# Nanobody designs against an ACCELERATED CELL DEATH 6-like protein

The starting design was a 126-residue nanobody modelled against the ACCELERATED CELL DEATH 6-like protein of Typha angustifolia, possibly a single domain of it. Every structure and binding outcome here came from computation, with nothing measured experimentally.

Target sequence: MRKKLFKLAMQDKWEEVIEIYKNNPQVQGENLTRAKGTTLHVAISAGKEDVALQLLLEVSKENVEKILKTKNETLSTPLHVAASHGMHRACWNMAERCPTLVTTERNRRGETPLFTAARHGKEDAFFALERWVQRVNPPPKDMRKRDVTHCRREEDGNSILHFAILGEYLGLANEIIEL

Starting nanobody: DVQLVESGGGLVQAGGSLRLSCAASGFTFSDYSMYWGRQAPGKGREWVSGIDAFRGTTAYASSVKGRFTISRDNAKNTLYLQMNNLKPEDTALYYCVKAKFYDDELTEKGLNLAYWGQGTQVTVSS

The two are predicted to dock like this:
Amino acid sequence: MRKKLFKLAMQDKWEEVIEIYKNNPQVQGENLTRAKGTTLHVAISAGKEDVALQLLLEVSKENVEKILKTKNETLSTPLHVAASHGMHRACWNMAERCPTLVTTERNRRGETPLFTAARHGKEDAFFALERWVQRVNPPPKDMRKRDVTHCRREEDGNSILHFAILGEYLGLANEIIEL
Amino acid sequence: DVQLVESGGGLVQAGGSLRLSCAASGFTFSDYSMYWGRQAPGKGREWVSGIDAFRGTTAYASSVKGRFTISRDNAKNTLYLQMNNLKPEDTALYYCVKAKFYDDELTEKGLNLAYWGQGTQVTVSS
């Protein structure tokens, strides 16, 4: 089953991948290859955000946390990969299904998905995830943190990381330093 | 569970006006793009209008632009469609539509994966 799914994905036959995924819940949490991760990881890495969203629809409420916490070879969840690719829709929708993903799961570099978006300079993905951080762990009512949205005017990941260090993401910056 | 309940349909003469409402529940209304769709007798479902979640940006099908106005009240979890200068070809079952996913796409592509309400009938007599 896993080899068939991977082969179909490599052939860009995503409609067939979605159908098999829907009908075989047991495969949803399985790595298709050791390096590439689950079907969600593979779709996201292939740049297929709409496919990833359709796959997410087929994940039951009972299984969603386990499946979205499954890690590939780099210890990255599907949300880490979506964050690194700037897939803000995928980021939002996975965070909605499992909000703790945004701040608790760390990849091999010790990064949360929020941090990964910042390091890759993916502004829309970063702010999609940051809104979920605010809902899970609301910041103090310090308007300066919200007003540092000026980081959107800088085009590299250092600017976003700098905003994380200077603003409401100081804990994230400290964790990077400790690594 | 997502629930979308349309109201405000009815029989109206050509040139008249109606205001449709959609009461939404089972999700965080203010996070999602919302749409109106319709289905005329014997035809497929057609995108009418969309409104985004955060900026209030709107889009309209060319057949209704300038006559219909989509709006939302996030405090009341309610979507609206003001329909002016109604024509017999506007006769249809009108649906409130929510994208299944967060999406900033306002055109008919936003309807590809969506929840549809039960609809409210609008009949425009000549």

Residues are numbered sequentially along each chain, not by an antibody scheme. The nanobody sat on a helical surface, mainly through CDR3. Its Phe101 lay against target Leu53, Leu57 and Asn93, and its Leu113 also touched Leu57. Tyr102 rested on target Arg89 and Trp92, with a backbone hydrogen bond to Asn93, while Asp103 formed a salt bridge with Arg89. From CDR1, Asp31 contacted target Trp92 and paired with Arg135, and Tyr32 hydrogen-bonded to Glu96. Phe54 of CDR2 also met Trp92.

Design 1. S30R, in CDR1, left predicted affinity about the same. Ser30 had made no lasting contact with the target, and the arginine variant could not be placed reliably, so its contacts were uncertain. The starting design remained the current lead.

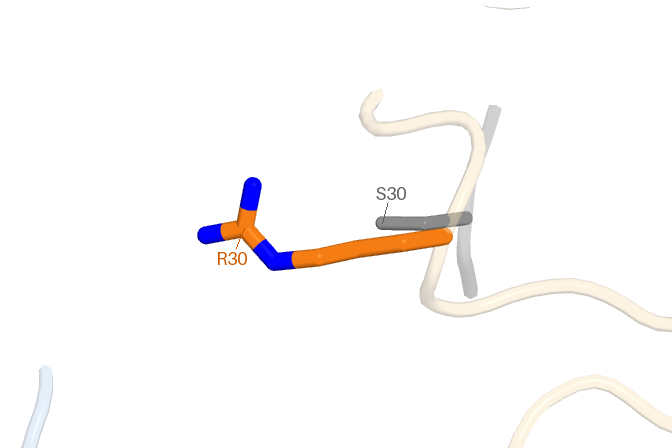
Close-up of S30R with the old side chain in gray and the new one in orange; target residues, blue in these views, are too distant to appear. The close-ups each come from a single predicted structure, whose polar contacts are dashed; the description keeps to bonds found in a majority of the models.

Design 2. G110L, in CDR3, was predicted to boost binding and became the current lead. Neither glycine nor leucine touched the target consistently. The only new feature, binder Lys109 approaching the like-charged target Arg89, did not explain the gain. Replacing a flexible glycine may have restricted the loop to a useful shape.

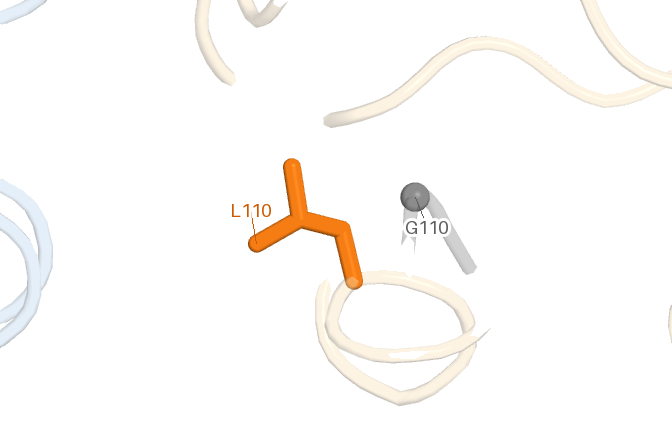
Close-up of G110L, with no target residue near enough to be drawn.

Design 3. With L113Q, in CDR3, predicted affinity was lower, and the current lead kept its leucine. Leu113 had by then settled against target Gln54, whereas glutamine only grazed Gln54 and Leu57. Binder Asp104 also lost its packing against target His88. A nonpolar side chain probably fitted this partly hydrophobic edge better than an amide.

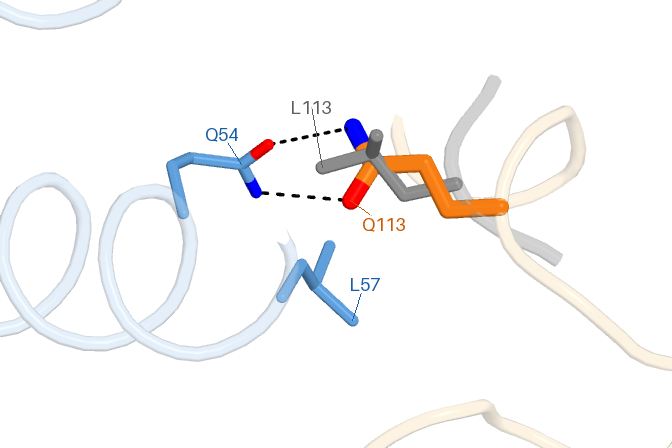
Close-up of L113Q with target Gln54 and Leu57.

Design 4. The CDR3 charge reversal E105R outperformed the current lead in silico and replaced it. Glu105 had formed a salt bridge with target Arg89. Arg105 instead paired with target Asp50 and lay along Arg89, despite their shared charge. Binder Asp104 gained a salt bridge to Arg89, Lys109 moved away from that residue, and Tyr32 came to rest on target Trp92. Engaging both target charges plausibly outweighed the new proximity of binder Asp103 to Asp50.

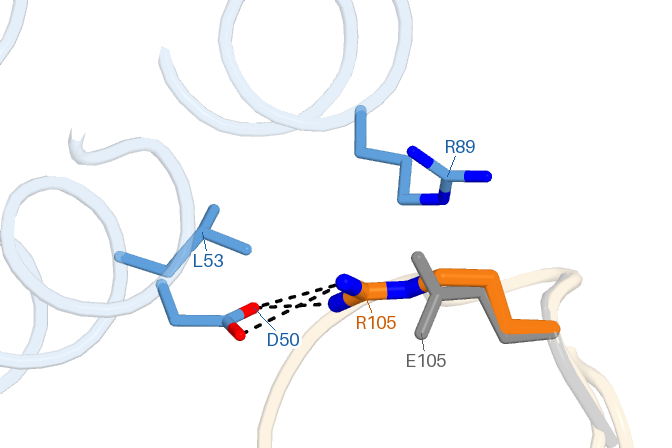
Close-up of E105R with target Asp50, Leu53 and Arg89.

Design 5. Y102H, in CDR3, was predicted to diminish binding and was not kept. Histidine retained the tyrosine's contact with target Trp92 and its backbone hydrogen bond to Asn93, but no longer lay against Arg89. Binder Tyr32 also left Trp92. The smaller ring seemed unable to span both target side chains.

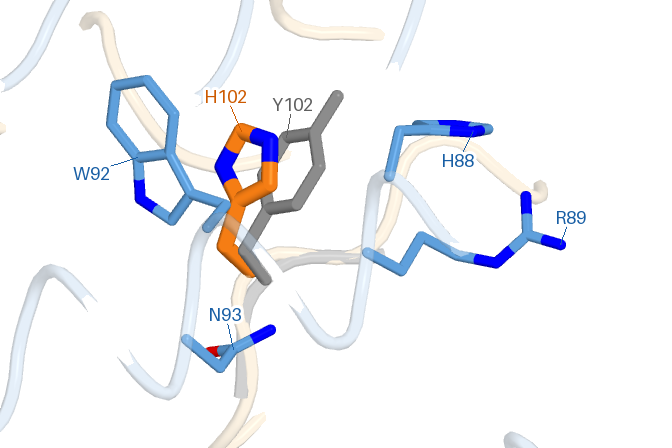
Close-up of Y102H with target His88, Arg89, Trp92 and Asn93.

Design 6. Y102S underperformed the current lead in silico by a wide margin and was dropped. No dependable binding arrangement emerged. Serine could in principle make the same backbone hydrogen bond, so the likelier cause was removal of the ring that had covered target Arg89 and Trp92.

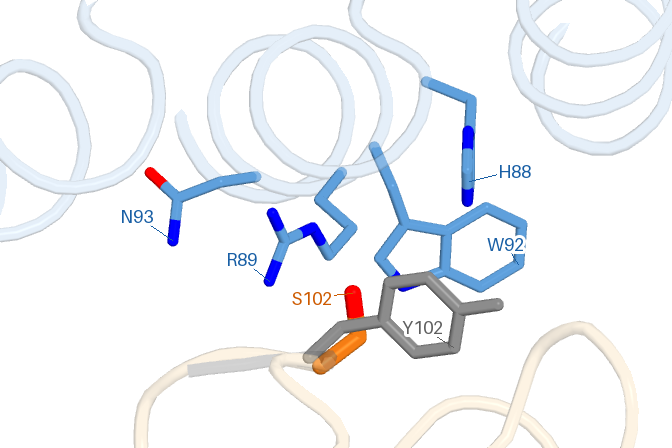
Close-up of Y102S with target His88, Arg89, Trp92 and Asn93.

Design 7. For Y102L, predicted affinity was far lower, and tyrosine stayed. Leucine kept the backbone hydrogen bond and touched target Trp92, Asn93 and Glu96, but lost Arg89. Elsewhere, binder Asp31 gained a salt bridge to target Arg131, while Tyr32 lost contact with Trp92. The added contacts evidently did not replace a flat aromatic face, which can interact favorably with arginine.

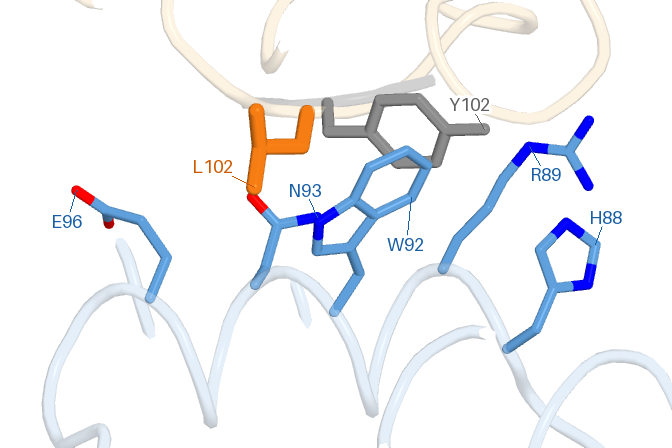
Close-up of Y102L with target His88, Arg89, Trp92, Asn93 and Glu96.

Design 8. R105Y was predicted to diminish binding sharply, so the current lead was unchanged. The variant's position on the target was uncertain. Tyrosine offered bulk but no positive charge, and so could not reproduce the salt bridge from Arg105 to target Asp50.

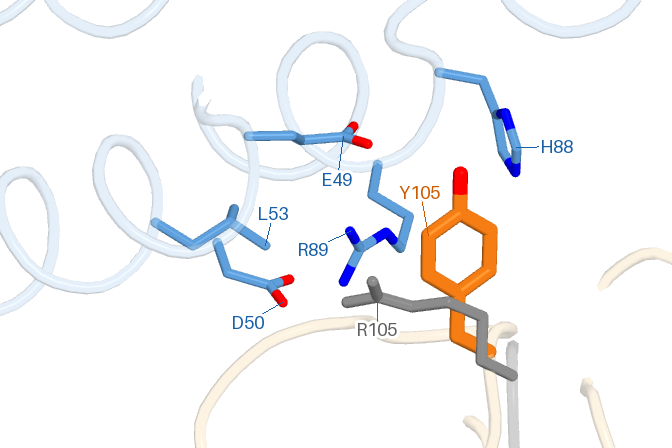
Close-up of R105Y with target Glu49, Asp50, Leu53, His88 and Arg89.

Design 9. Y102W fell far below the current lead in silico and was discarded. It yielded no trustworthy placement from which to read contacts. Aromatic character alone was therefore insufficient. Together with the histidine, serine and leucine results, this suggested that the space by target Arg89 and Trp92 suited tyrosine's particular size and shape.

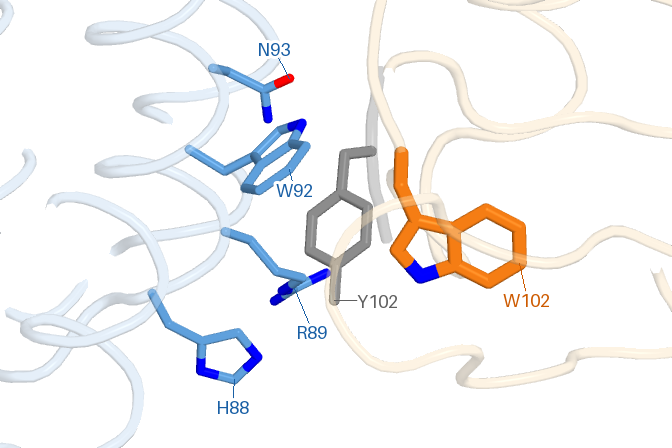
Close-up of Y102W with target His88, Arg89, Trp92 and Asn93.

Design 10. Predicted affinity was much lower after D103V, in CDR3, and the edit was rejected. Asp103 had paired with target Arg89 while sitting near the like-charged Asp50. Valine would remove both attraction and repulsion, and the variant could not be positioned with confidence. The aspartate may have mattered for its charge, for the loop's shape, or for both.

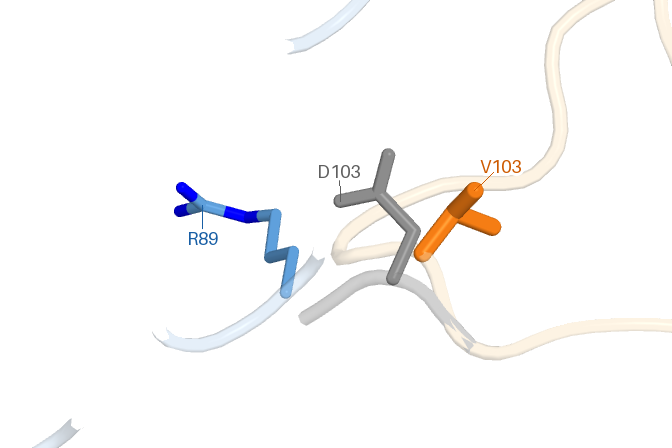
Close-up of D103V with target Arg89.

Design 11. D104E, in CDR3, underperformed heavily in silico and was not carried forward. Glutamate preserved the aspartate's hydrogen bond to target His88 and salt bridge to Arg89, and also leaned against His88. These contacts did not account for the loss, although the extra methylene may have strained the loop.

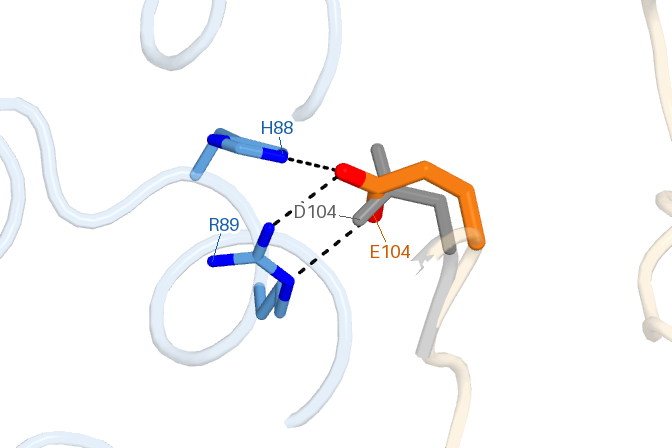
Close-up of D104E with target His88 and Arg89.

Design 12. R105G was predicted to diminish binding greatly, and arginine was retained. Glycine made no persistent target contact, giving up both the salt bridge to Asp50 and the packing along Arg89. Binder Tyr32 also came off target Trp92. As with the glutamate and tyrosine variants, the result was consistent with a preference for a long, positive side chain here.

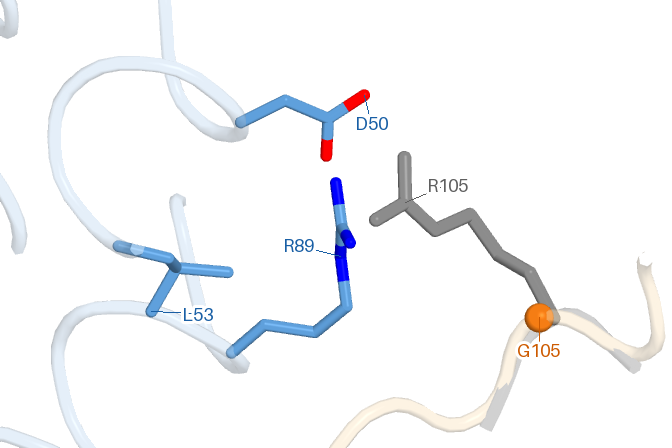
Close-up of R105G with target Asp50, Leu53 and Arg89.

Design 13. With A99L, near the start of CDR3, predicted affinity was higher, making this the current lead. Neither side chain engaged the target steadily, so direct contacts offered no explanation; leucine may have supported the loop from within. Binder Tyr32 lost its contact with target Trp92 here too, suggesting that this contact was dispensable.

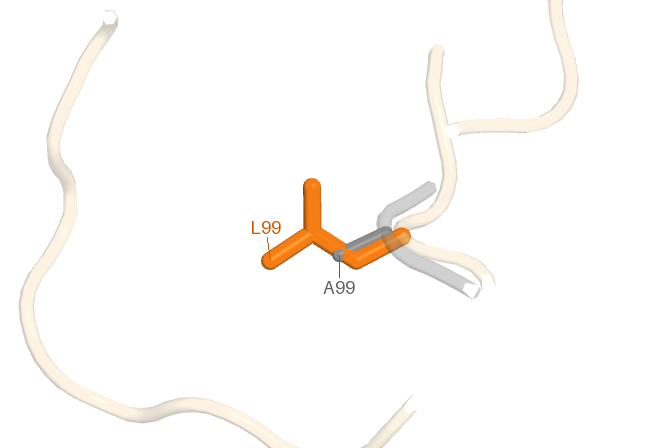
Close-up of A99L, with no target residue close enough to be shown.

Design 14. S33V, in CDR1, performed about as well as the current lead in silico and was not adopted. Neither residue held a contact with the target. Binder Leu113 gained packing against target Leu57 while Asp104 lost it against His88, changes that may have offset each other.

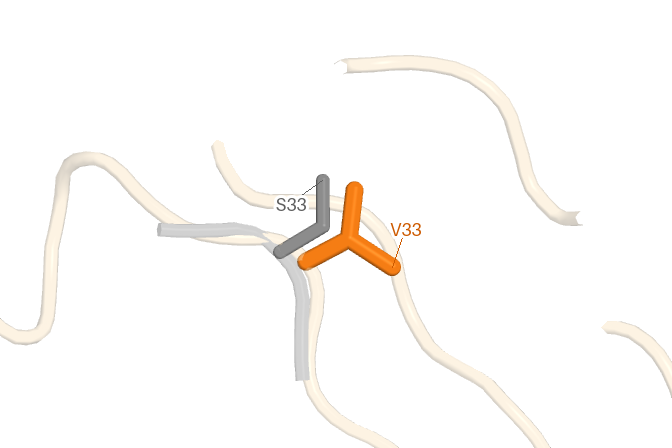
Close-up of S33V, with no target residue within drawing range.

Design 15. D31S, in CDR1, was predicted to diminish binding, and the current lead stood. Serine still touched target Trp92, but the aspartate's salt bridge to Arg135 became a hydrogen bond. A neutral hydroxyl was probably a poorer partner for the arginine than a carboxylate.

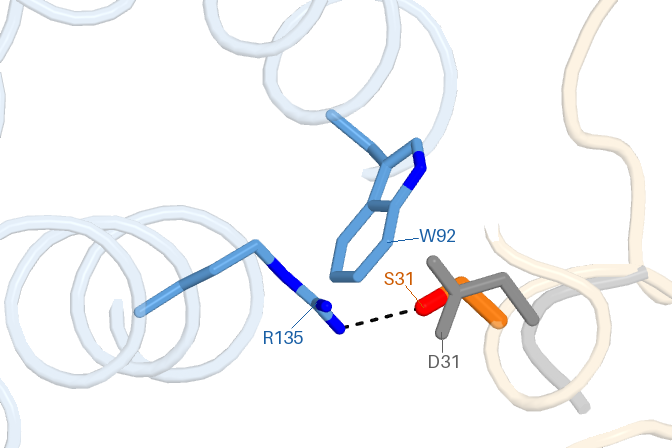
Close-up of D31S with target Trp92 and Arg135.

The best design overall was design 13, which combined G110L, E105R and A99L. It far outperformed the starting nanobody in silico, although its modelled interface carried only moderate confidence.

Final nanobody: DVQLVESGGGLVQAGGSLRLSCAASGFTFSDYSMYWGRQAPGKGREWVSGIDAFRGTTAYASSVKGRFTISRDNAKNTLYLQMNNLKPEDTALYYCVKLKFYDDRLTEKLLNLAYWGQGTQVTVSS

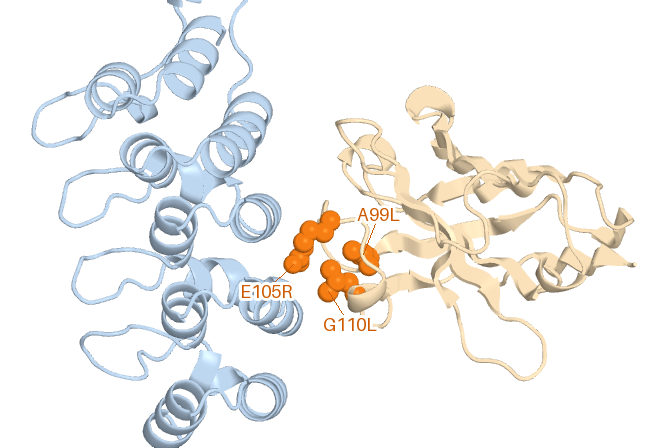
The whole final complex, with the target in pale blue, the binder in pale orange and the side chains that differ from the start as orange spheres.

Against this target, the predictions favored an interface carried by binder positions 102 to 105. Tyr102 covered target Arg89 and Trp92, the short acid Asp104 engaged His88 and Arg89, and the long, positive Arg105 reached Asp50. Aspartate was also preferred to valine at 103, though its salt bridge was absent from the final model. Around this core, the predictions favored an acid at 31 facing target Arg135 and leucine at 113 beside Gln54. Leucines at 99 and 110 helped without steady target contact. Binder Tyr32, Phe54, Lys100 and Phe101 completed the interface but were never varied. The changes to avoid, by these predictions, were replacing Tyr102 with smaller or larger side chains, lengthening Asp104, removing the charge at 31, 103 or 105, and putting a polar amide at 113.